# Nanobody edits against ZapA

The target is cell division protein ZapA from Pseudomonadota.

Target sequence: MSNTSLGAELQQLSYSLEILIIKEPDIDRKEQLREKLQKVLNIIRELVDANVLAATQEYTKARESVEQVNAKILVAIQDLAKVAETINNVSKALDILEKLLKAAKP

Starting nanobody, numbered sequentially like the target: QVQLQESGGGLVQAGGSLRLSCAASGSISKNPVMTWYRQAPGKQREWVATMLIGGQLVYASSVEGRFTLSRDNAKNTVYLQMNSLKPEDTAVYYCNLYQNFQRYWGQGTQVTVSS

The predicted pose of the binder on its target:
Amino acid sequence: MSNTSLGAELQQLSYSLEILIIKEPDIDRKEQLREKLQKVLNIIRELVDANVLAATQEYTKARESVEQVNAKILVAIQDLAKVAETINNVSKALDILEKLLKAAKP
Amino acid sequence: QVQLQESGGGLVQAGGSLRLSCAASGSISKNPVMTWYRQAPGKQREWVATMLIGGQLVYASSVEGRFTLSRDNAKNTVYLQMNSLKPEDTAVYYCNLYQNFQRYWGQGTQVTVSS
Repeated sequence: MSNTSLGAELQQLSYSLEILIIKEPDIDRKEQLREKLQKVLNIIRELVDANVLAATQEYTKARESVEQVNAKILVAIQDLAKVAETINNVSKALDILEKLLKAAKP
Repeated sequence: QVQLQESGGGLVQAGGSLRLSCAASGSISKNPVMTWYRQAPGKQREWVATMLIGGQLVYASSVEGRFTLSRDNAKNTVYLQMNSLKPEDTAVYYCNLYQNFQRYWGQGTQVTVSS
């Protein structure tokens, strides 16, 4: 399996979260998903501005974390009972993305 | 730059079928996210179906089992096959492409389903 780029995985993450928000009927979980999506979009903008290098361990860890969360979101789209767990997994991926961002800034 | 052209809309009787096309031109990435939305008069735009980066297909509950997404890679074209159409499916259908964190919209194609 070729490595999908972090950029491609982040595109998937942002759009699949939008789909999950559309499908989620619970207002509180829907708002939690919106909050996570906003944080994802903010981090994407900052990572683009920072010209992140693909050769770092932080990049690799972030890419793998987002790839795993993307797989979980696809399951949650088909089974909304998994949304609360998925929100937690997005939060963990955001923590790893923030570490990547800090490592990219001097 | 990306440009989208929808086609294939029209008037059809309930129970009938239509196939919508969305042809993309310009600088198209390998795996854009392609989405159909629809908007009926006086209503908010509604998500219909999405083809995600890995080719995974997701549908709104209202169309699942009746609508099918597909792609012709050689033509950079996504299709929405709409079967068992209902008057409630009447709307302008919009194609959306998402790549490089940018969204591109077509101008829409009208679908009218008569009873």

All structures and binding effects described here are computed predictions, not measurements.

## Mutant 1

Is editing the binder's Val33 to Ile and Tyr98 to Arg harmful or helpful?

Result: Very helpful, the prediction says, and both edits enter the running best. In CDR1, Ile33 extends valine's contact with the target's helical Tyr15 to Gln11 and Gln12. In CDR3, Arg98 keeps Tyr15, trades a hydrogen bond to the target's Ser14 for a salt bridge with Glu18, and bonds to Gln11 through the backbone. Binder Asn96 loses its bond to Tyr15. Either edit could drive the gain.

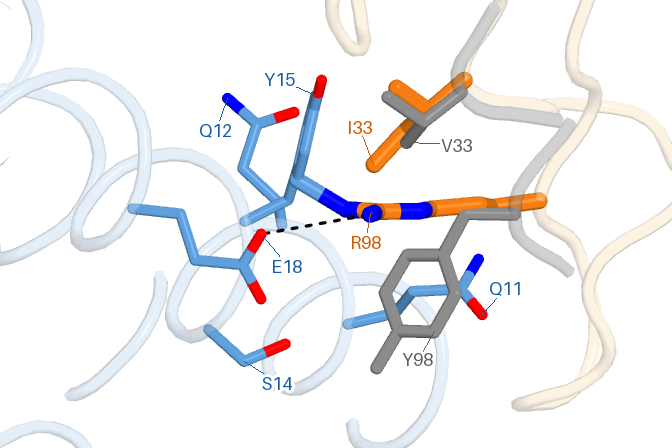
Val33 to Ile and Tyr98 to Arg, with old side chains gray, new ones orange, and target Gln11, Gln12, Ser14, Tyr15 and Glu18 blue. Only one of the repeated predictions is pictured each time, with dashes for its possible hydrogen bonds; the description keeps to bonds found in a majority of the models.

## Mutant 2

If the binder carried Ile53 to Arg, would its binding get stronger?

Result: No, it is predicted to weaken, so Ile53 stays. This CDR2 position keeps its contact with the target's Ala8 and its backbone hydrogen bond to Gln12, but no longer rests against Gln12. A branched nonpolar side chain seems to fit better here.

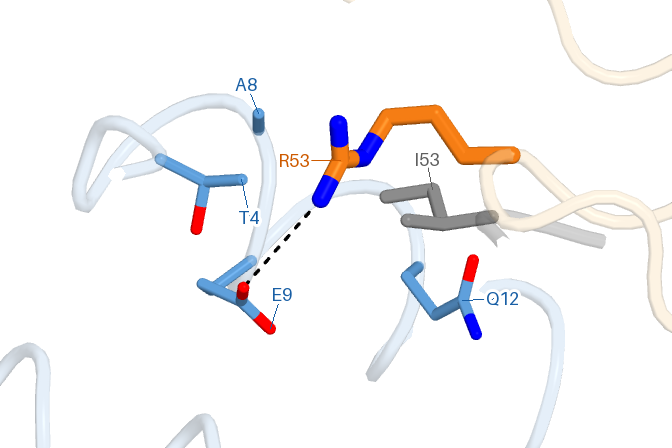
Ile53 to Arg, with target Ala8, Glu9 and Gln12.

## Mutant 3

Does editing the binder's Arg98 to Lys and Phe101 to Met damage binding?

Result: It does; predicted binding suffers badly, and both are dropped. Lys98 retains only the target's Tyr15, losing the Glu18 salt bridge and Gln11 bond. Nearby in CDR3, Phe101 covered the target's Gly7, Leu10, Gln11 and Ile44, whereas flexible Met reaches only Ile44. Binder Thr35, Tyr37 and Thr50 also release Tyr15, and the blame cannot be divided.

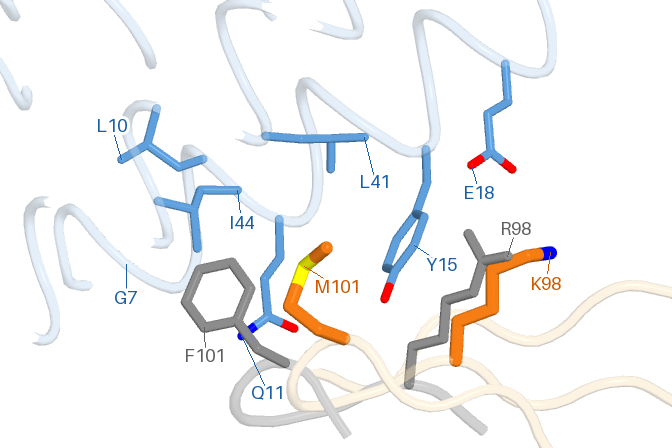
Arg98 to Lys and Phe101 to Met, with target Leu10, Gln11, Tyr15, Glu18 and Ile44.

## Mutant 4

Is the binder with Leu52 to Arg and Tyr59 to Arg worse than the running best?

Result: No, it is predicted to be about equivalent, and neither is kept. In CDR2, Arg52 preserves leucine's contact with the target's Gln12, reaches Leu74, and hydrogen bonds to Ser16 and the Asn70 backbone. Position 59 only grazes the target's Lys23 either way. The added contacts bring no evident benefit.

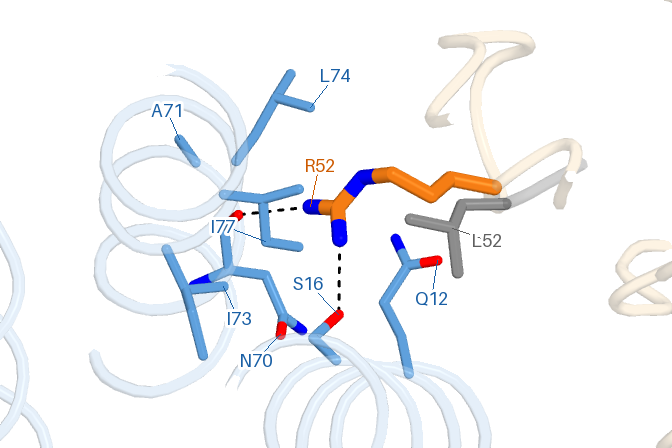
Leu52 to Arg, with target Gln12, Ser16, Asn70 and Leu74.

## Mutant 5

Should the binder's Lys30 to Ser be considered a gain-of-binding edit?

Result: No, the predicted effect is neutral, and the running best stands. Neither side chain at this CDR1 position makes lasting contact with the target.

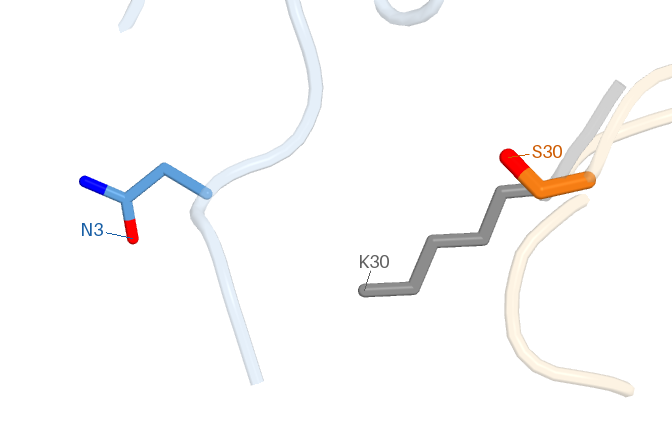
Lys30 to Ser, with target Asn3.

## Mutant 6

Is editing the binder's Leu52 to Thr and Arg103 to Lys harmful or helpful?

Result: Very harmful, by prediction, and both are discarded. Leu52 lay against the target's Gln12, and CDR3's Arg103 paired with Glu18. The mutant cannot be placed reliably, so its contacts are unknown. Keeping the positive charge at 103 is not enough to rescue this pair.

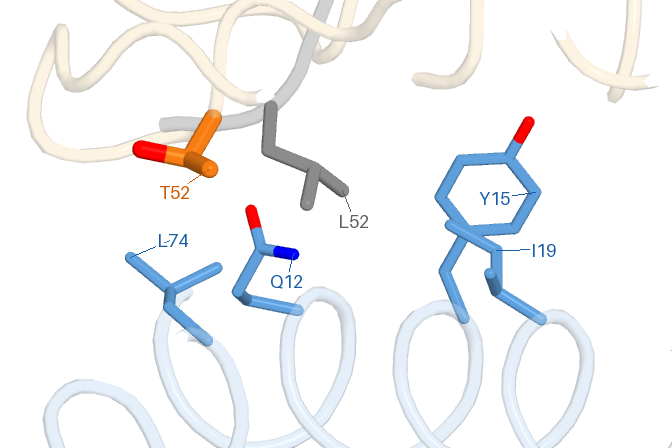
Leu52 to Thr, with target Gln12, Tyr15, Ile19 and Leu74.

## Mutant 7

If the binder carried Gln102 to Leu, would its binding get stronger?

Result: No, predicted binding stays about the same, and Gln102 remains. Polar or nonpolar, this CDR3 residue merely brushes the target's Gln11, probably leaving leucine little to bury.

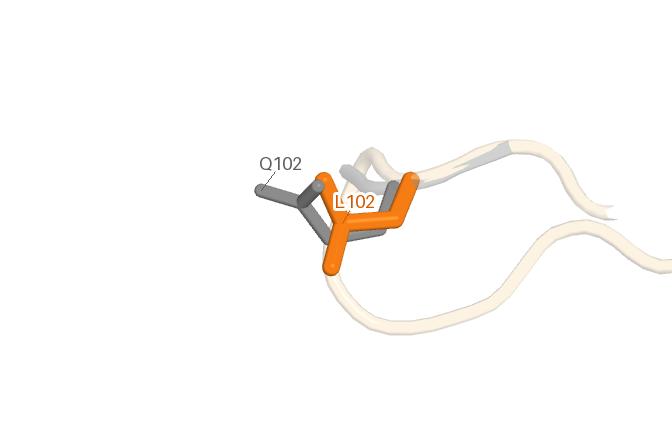
Gln102 to Leu, with no target residue close enough to be drawn.

## Mutant 8

Does editing the binder's Thr50 to Val and Gln99 to Tyr damage binding?

Result: It does; binding is expected to suffer, and neither is kept. CDR2's Thr50 touched the target's Tyr15 and Ile19, but Val, similar in size without the hydroxyl, keeps only Tyr15. The binder's framework Trp47 also loses target Ile22. CDR3 position 99 stays marginal to Gln11, which points toward Val50 without isolating it.

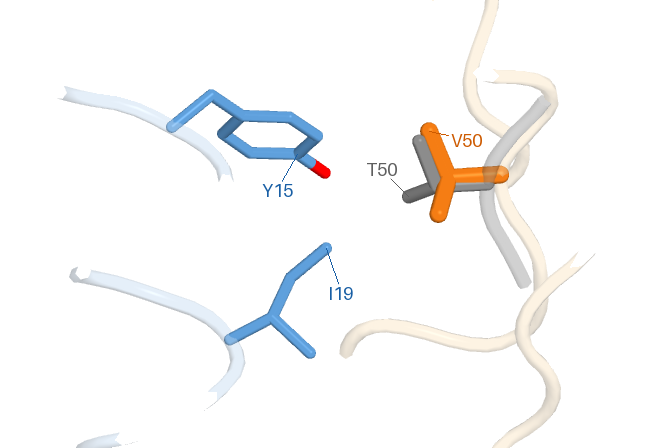
Thr50 to Val, with target Tyr15 and Ile19.

## Mutant 9

Is the binder with Thr35 to Gln and Tyr59 to Gln worse than the running best?

Result: Yes, it is predicted to be much worse, and both are dropped. CDR1's Thr35 hydrogen bonded to the target's Tyr15, while the longer Gln finds no stable partner. Binder Tyr37 and Thr50 lose Tyr15 too. A new backbone bond from Gln59 to target Lys23 apparently cannot offset this disruption.

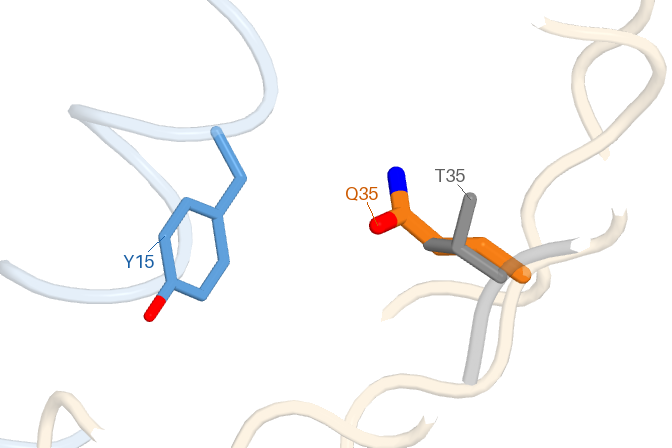
Thr35 to Gln, with target Tyr15.

## Mutant 10

Should the binder's Thr50 to Arg be considered a gain-of-binding edit?

Result: No, predicted binding falls sharply, so Thr50 stays. The mutant has no dependable docked position. Threonine sat against the target's Tyr15 and Ile19, a largely nonpolar spot where a long, charged side chain probably cannot fit.

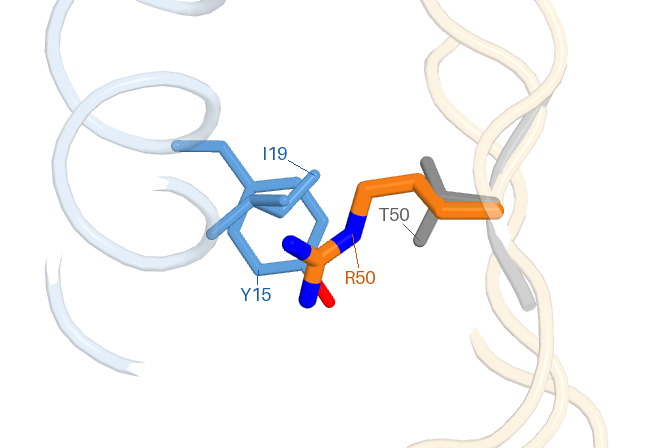
Thr50 to Arg, overlaid on the earlier design's pose, with target Tyr15 and Ile19.

## Mutant 11

Is the binder's Ile33 to Phe harmful or helpful?

Result: Neither, the prediction suggests, and Ile33 remains. The binder shifts as the larger ring keeps the target's Tyr15 but exchanges Gln11 and Gln12 for Ile19. Binder Thr35 and Tyr37 lose their Tyr15 hydrogen bonds, while Trp47 and Leu52 gain target Ile77 and Leu74, respectively. New nonpolar contacts may balance the losses.

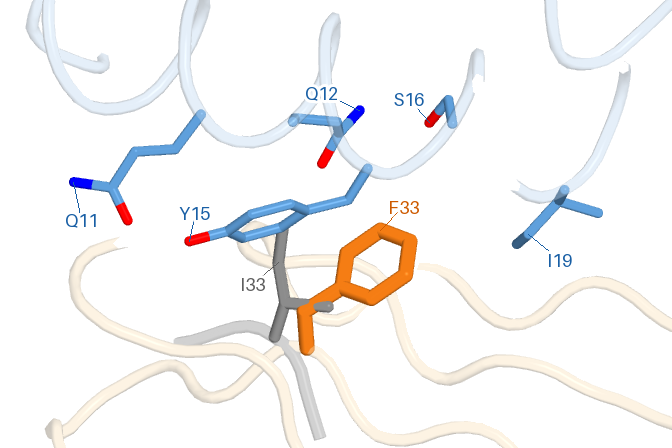
Ile33 to Phe, with target Gln11, Gln12, Tyr15 and Ile19.

## Mutant 12

If the binder carried Arg98 to Phe, would its binding get stronger?

Result: Yes, it is predicted to strengthen, and Phe98 joins the running best. The ring lies against the target's Gln11 and Tyr15, giving up arginine's Glu18 salt bridge and backbone bond, while binder Ile33 loses Gln11. A flat, nonpolar face seems more valuable here than charge.

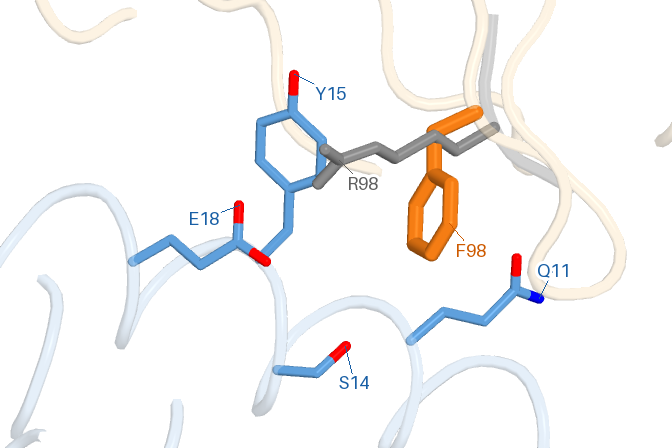
Arg98 to Phe, with target Gln11, Ser14, Tyr15 and Glu18.

## Mutant 13

Does editing the binder's Ile28 to Val and Phe98 to Met damage binding?

Result: It does; modelled binding suffers, and neither is kept. CDR1 position 28 has no regular target contact either way. Met98 touches the same target residues as Phe, Gln11 and Tyr15, and binder Ile33 regains Gln11. The contacts do not explain the decline, though a rigid ring may fit better than a flexible chain.

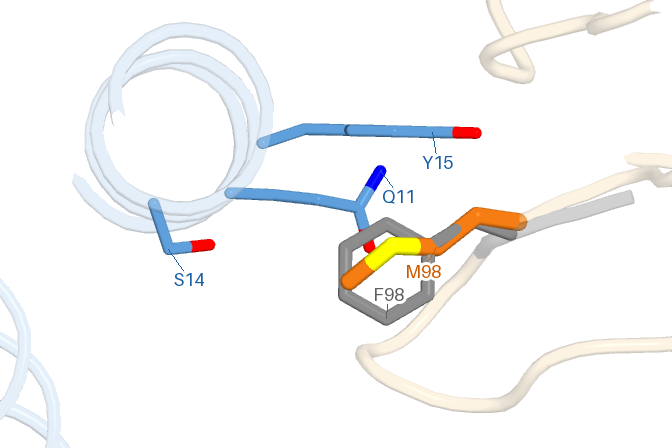
Phe98 to Met, with target Gln11, Ser14 and Tyr15.

## Mutant 14

Is the binder with Lys30 to Ser and Gly54 to Lys worse than the running best?

Result: No, it is predicted to be better, and both edits are carried forward. In CDR2, where glycine made no lasting contact, Lys54 forms salt bridges with the target's Glu9 and Glu67. Binder Ile33 also recovers target Gln11. Ser30 makes no regular contact and was neutral alone in mutant 5, so Lys54 probably supplies the gain.

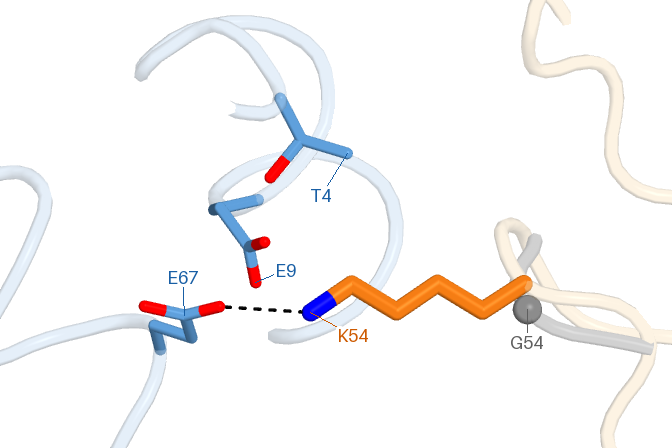
Gly54 to Lys, with target Thr4, Glu9 and Glu67.

## Mutant 15

Should the binder with Ile33 to Phe and Leu52 to Phe be considered a gain-of-binding mutant?

Result: No, it is predicted to lose heavily, and both are dropped. Phe33 keeps the target's Gln11, Gln12 and Tyr15, while Phe52 extends from Gln12 to Ser16, Leu74 and Ile77. However, binder Asn31, Trp47 and Thr50 lose target Ala8, Ile22 and Ile19, respectively. Phe33 alone was tolerated earlier, so Phe52 or the combined bulk may unseat these residues.

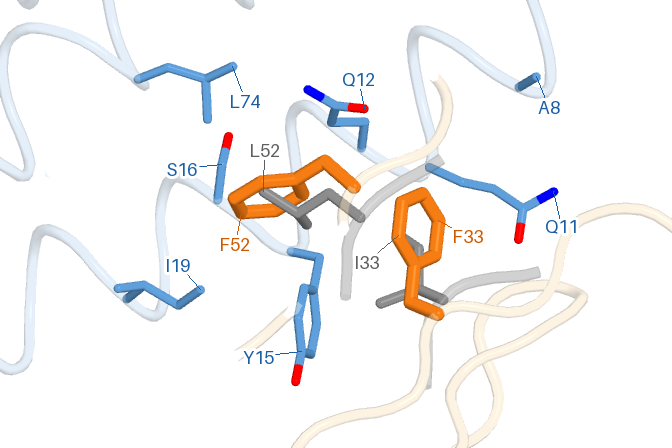
Ile33 to Phe and Leu52 to Phe, with target Gln11, Gln12, Tyr15, Ser16 and Leu74.

## Mutant 16

Is editing the binder's Leu52 to Gly and Asn96 to Asp harmful or helpful?

Result: Very harmful, as modelled, and neither is kept. Without a side chain, position 52 scarcely meets the target's Gln12. CDR3's Asp96 hydrogen bonds to target Tyr15, which Asn only skimmed, but binder Thr50 loses Tyr15 and Ile19, and Trp47 loses Ile22. A cavity at 52 or a buried charge at 96 could be responsible.

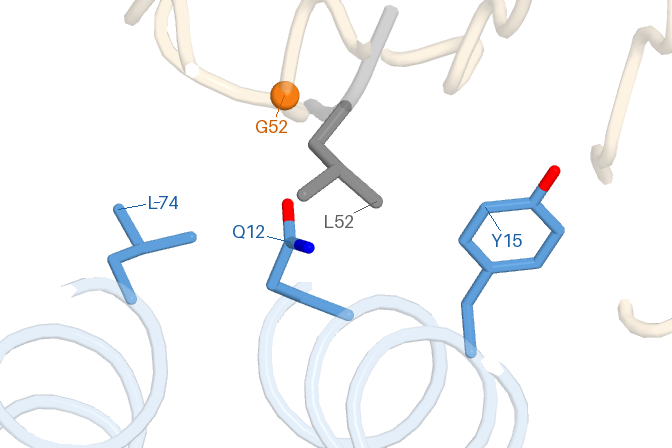
Leu52 to Gly, with target Gln12, Tyr15 and Leu74.

## Mutant 17

If the binder carried Lys54 to Asp and Arg103 to Leu, would its binding get stronger?

Result: No, it is predicted to weaken greatly, and both are discarded. No trustworthy complex emerges. Asp54 would likely repel the target's Glu9 and Glu67, lysine's former partners. Leu103 cannot replace the salt bridge to Glu18 made by arginine, which also touched Tyr15. Either loss could matter.

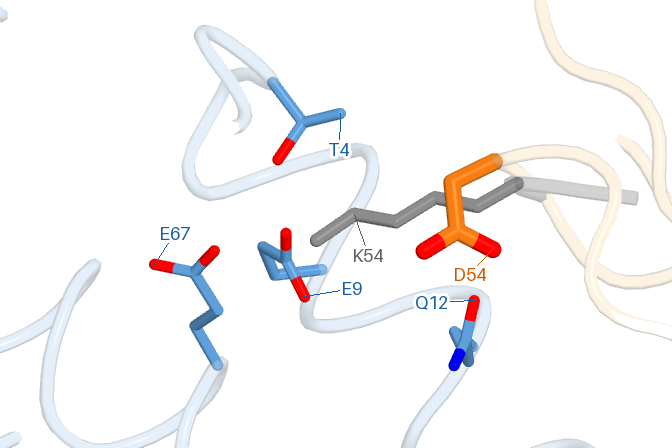
Lys54 to Asp, with target Glu9, Gln12 and Glu67.

## Mutant 18

Does editing the binder's Lys54 to Phe and Leu57 to Glu damage binding?

Result: It does; predicted binding suffers, and the running best stands. Phe54 touches the target's Ser2, Thr4, Glu9 and Gln12 but forfeits the Glu9 and Glu67 salt bridges. CDR2 position 57 has no consistent contact either way. The lost charge pairing is the likelier cause, though it is not isolated.

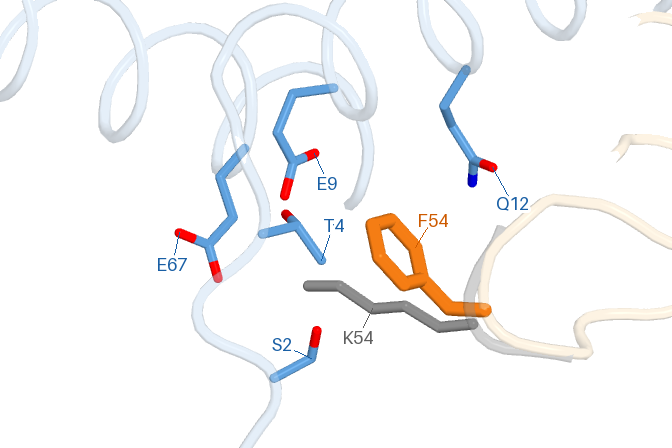
Lys54 to Phe, with target Ser2, Thr4, Glu9, Gln12 and Glu67.

## What the predictions favor

The overall best is mutant 14, which differs from the start by Lys30 to Ser, Val33 to Ile, Gly54 to Lys and Tyr98 to Phe. Its interface is modelled with confidence, and its predicted binding is far better than the starting design's.

Final sequence: QVQLQESGGGLVQAGGSLRLSCAASGSISSNPIMTWYRQAPGKQREWVATMLIKGQLVYASSVEGRFTLSRDNAKNTVYLQMNSLKPEDTAVYYCNLFQNFQRYWGQGTQVTVSS

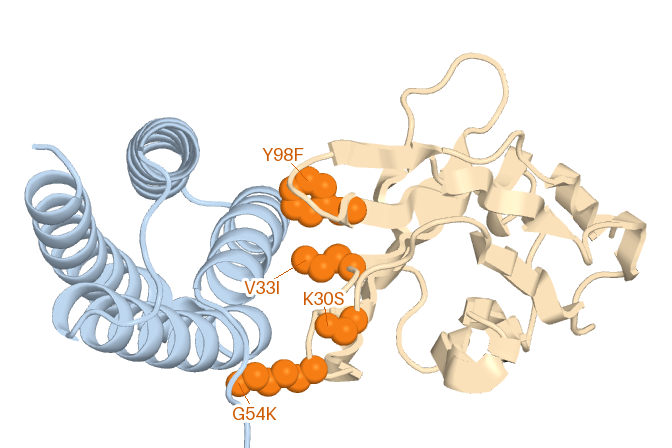
The whole final complex, with the target pale blue, the binder pale orange and side chains that differ from the start as orange spheres.

The predictions favor enclosing the target's Tyr15 with nonpolar Ile33 and aromatic Phe98, small Thr50, and hydrogen bonds from Thr35 and Tyr37. Around these, the binder's Phe101 covers target Leu10, Gln11 and Ile44, Leu52 and Ile53 meet Gln12, and Trp47 and Val58 share Ile19. Positive side chains suit the acidic edges, with binder Lys54 facing Glu9 and Glu67 and Arg103 facing Glu18, although Arg103 was never edited alone.

They disfavor arginine at binder positions 50 and 53. Less certainly, because the edits were paired, they also disfavor a longer residue at 35, a small or aromatic one at 52, methionine at 98 or 101, and losing the positive charge at 54. Edits at binder positions 30 and 102 change little, and extra contacts offer no predicted benefit when they disturb the fit along the target's Tyr15 helix.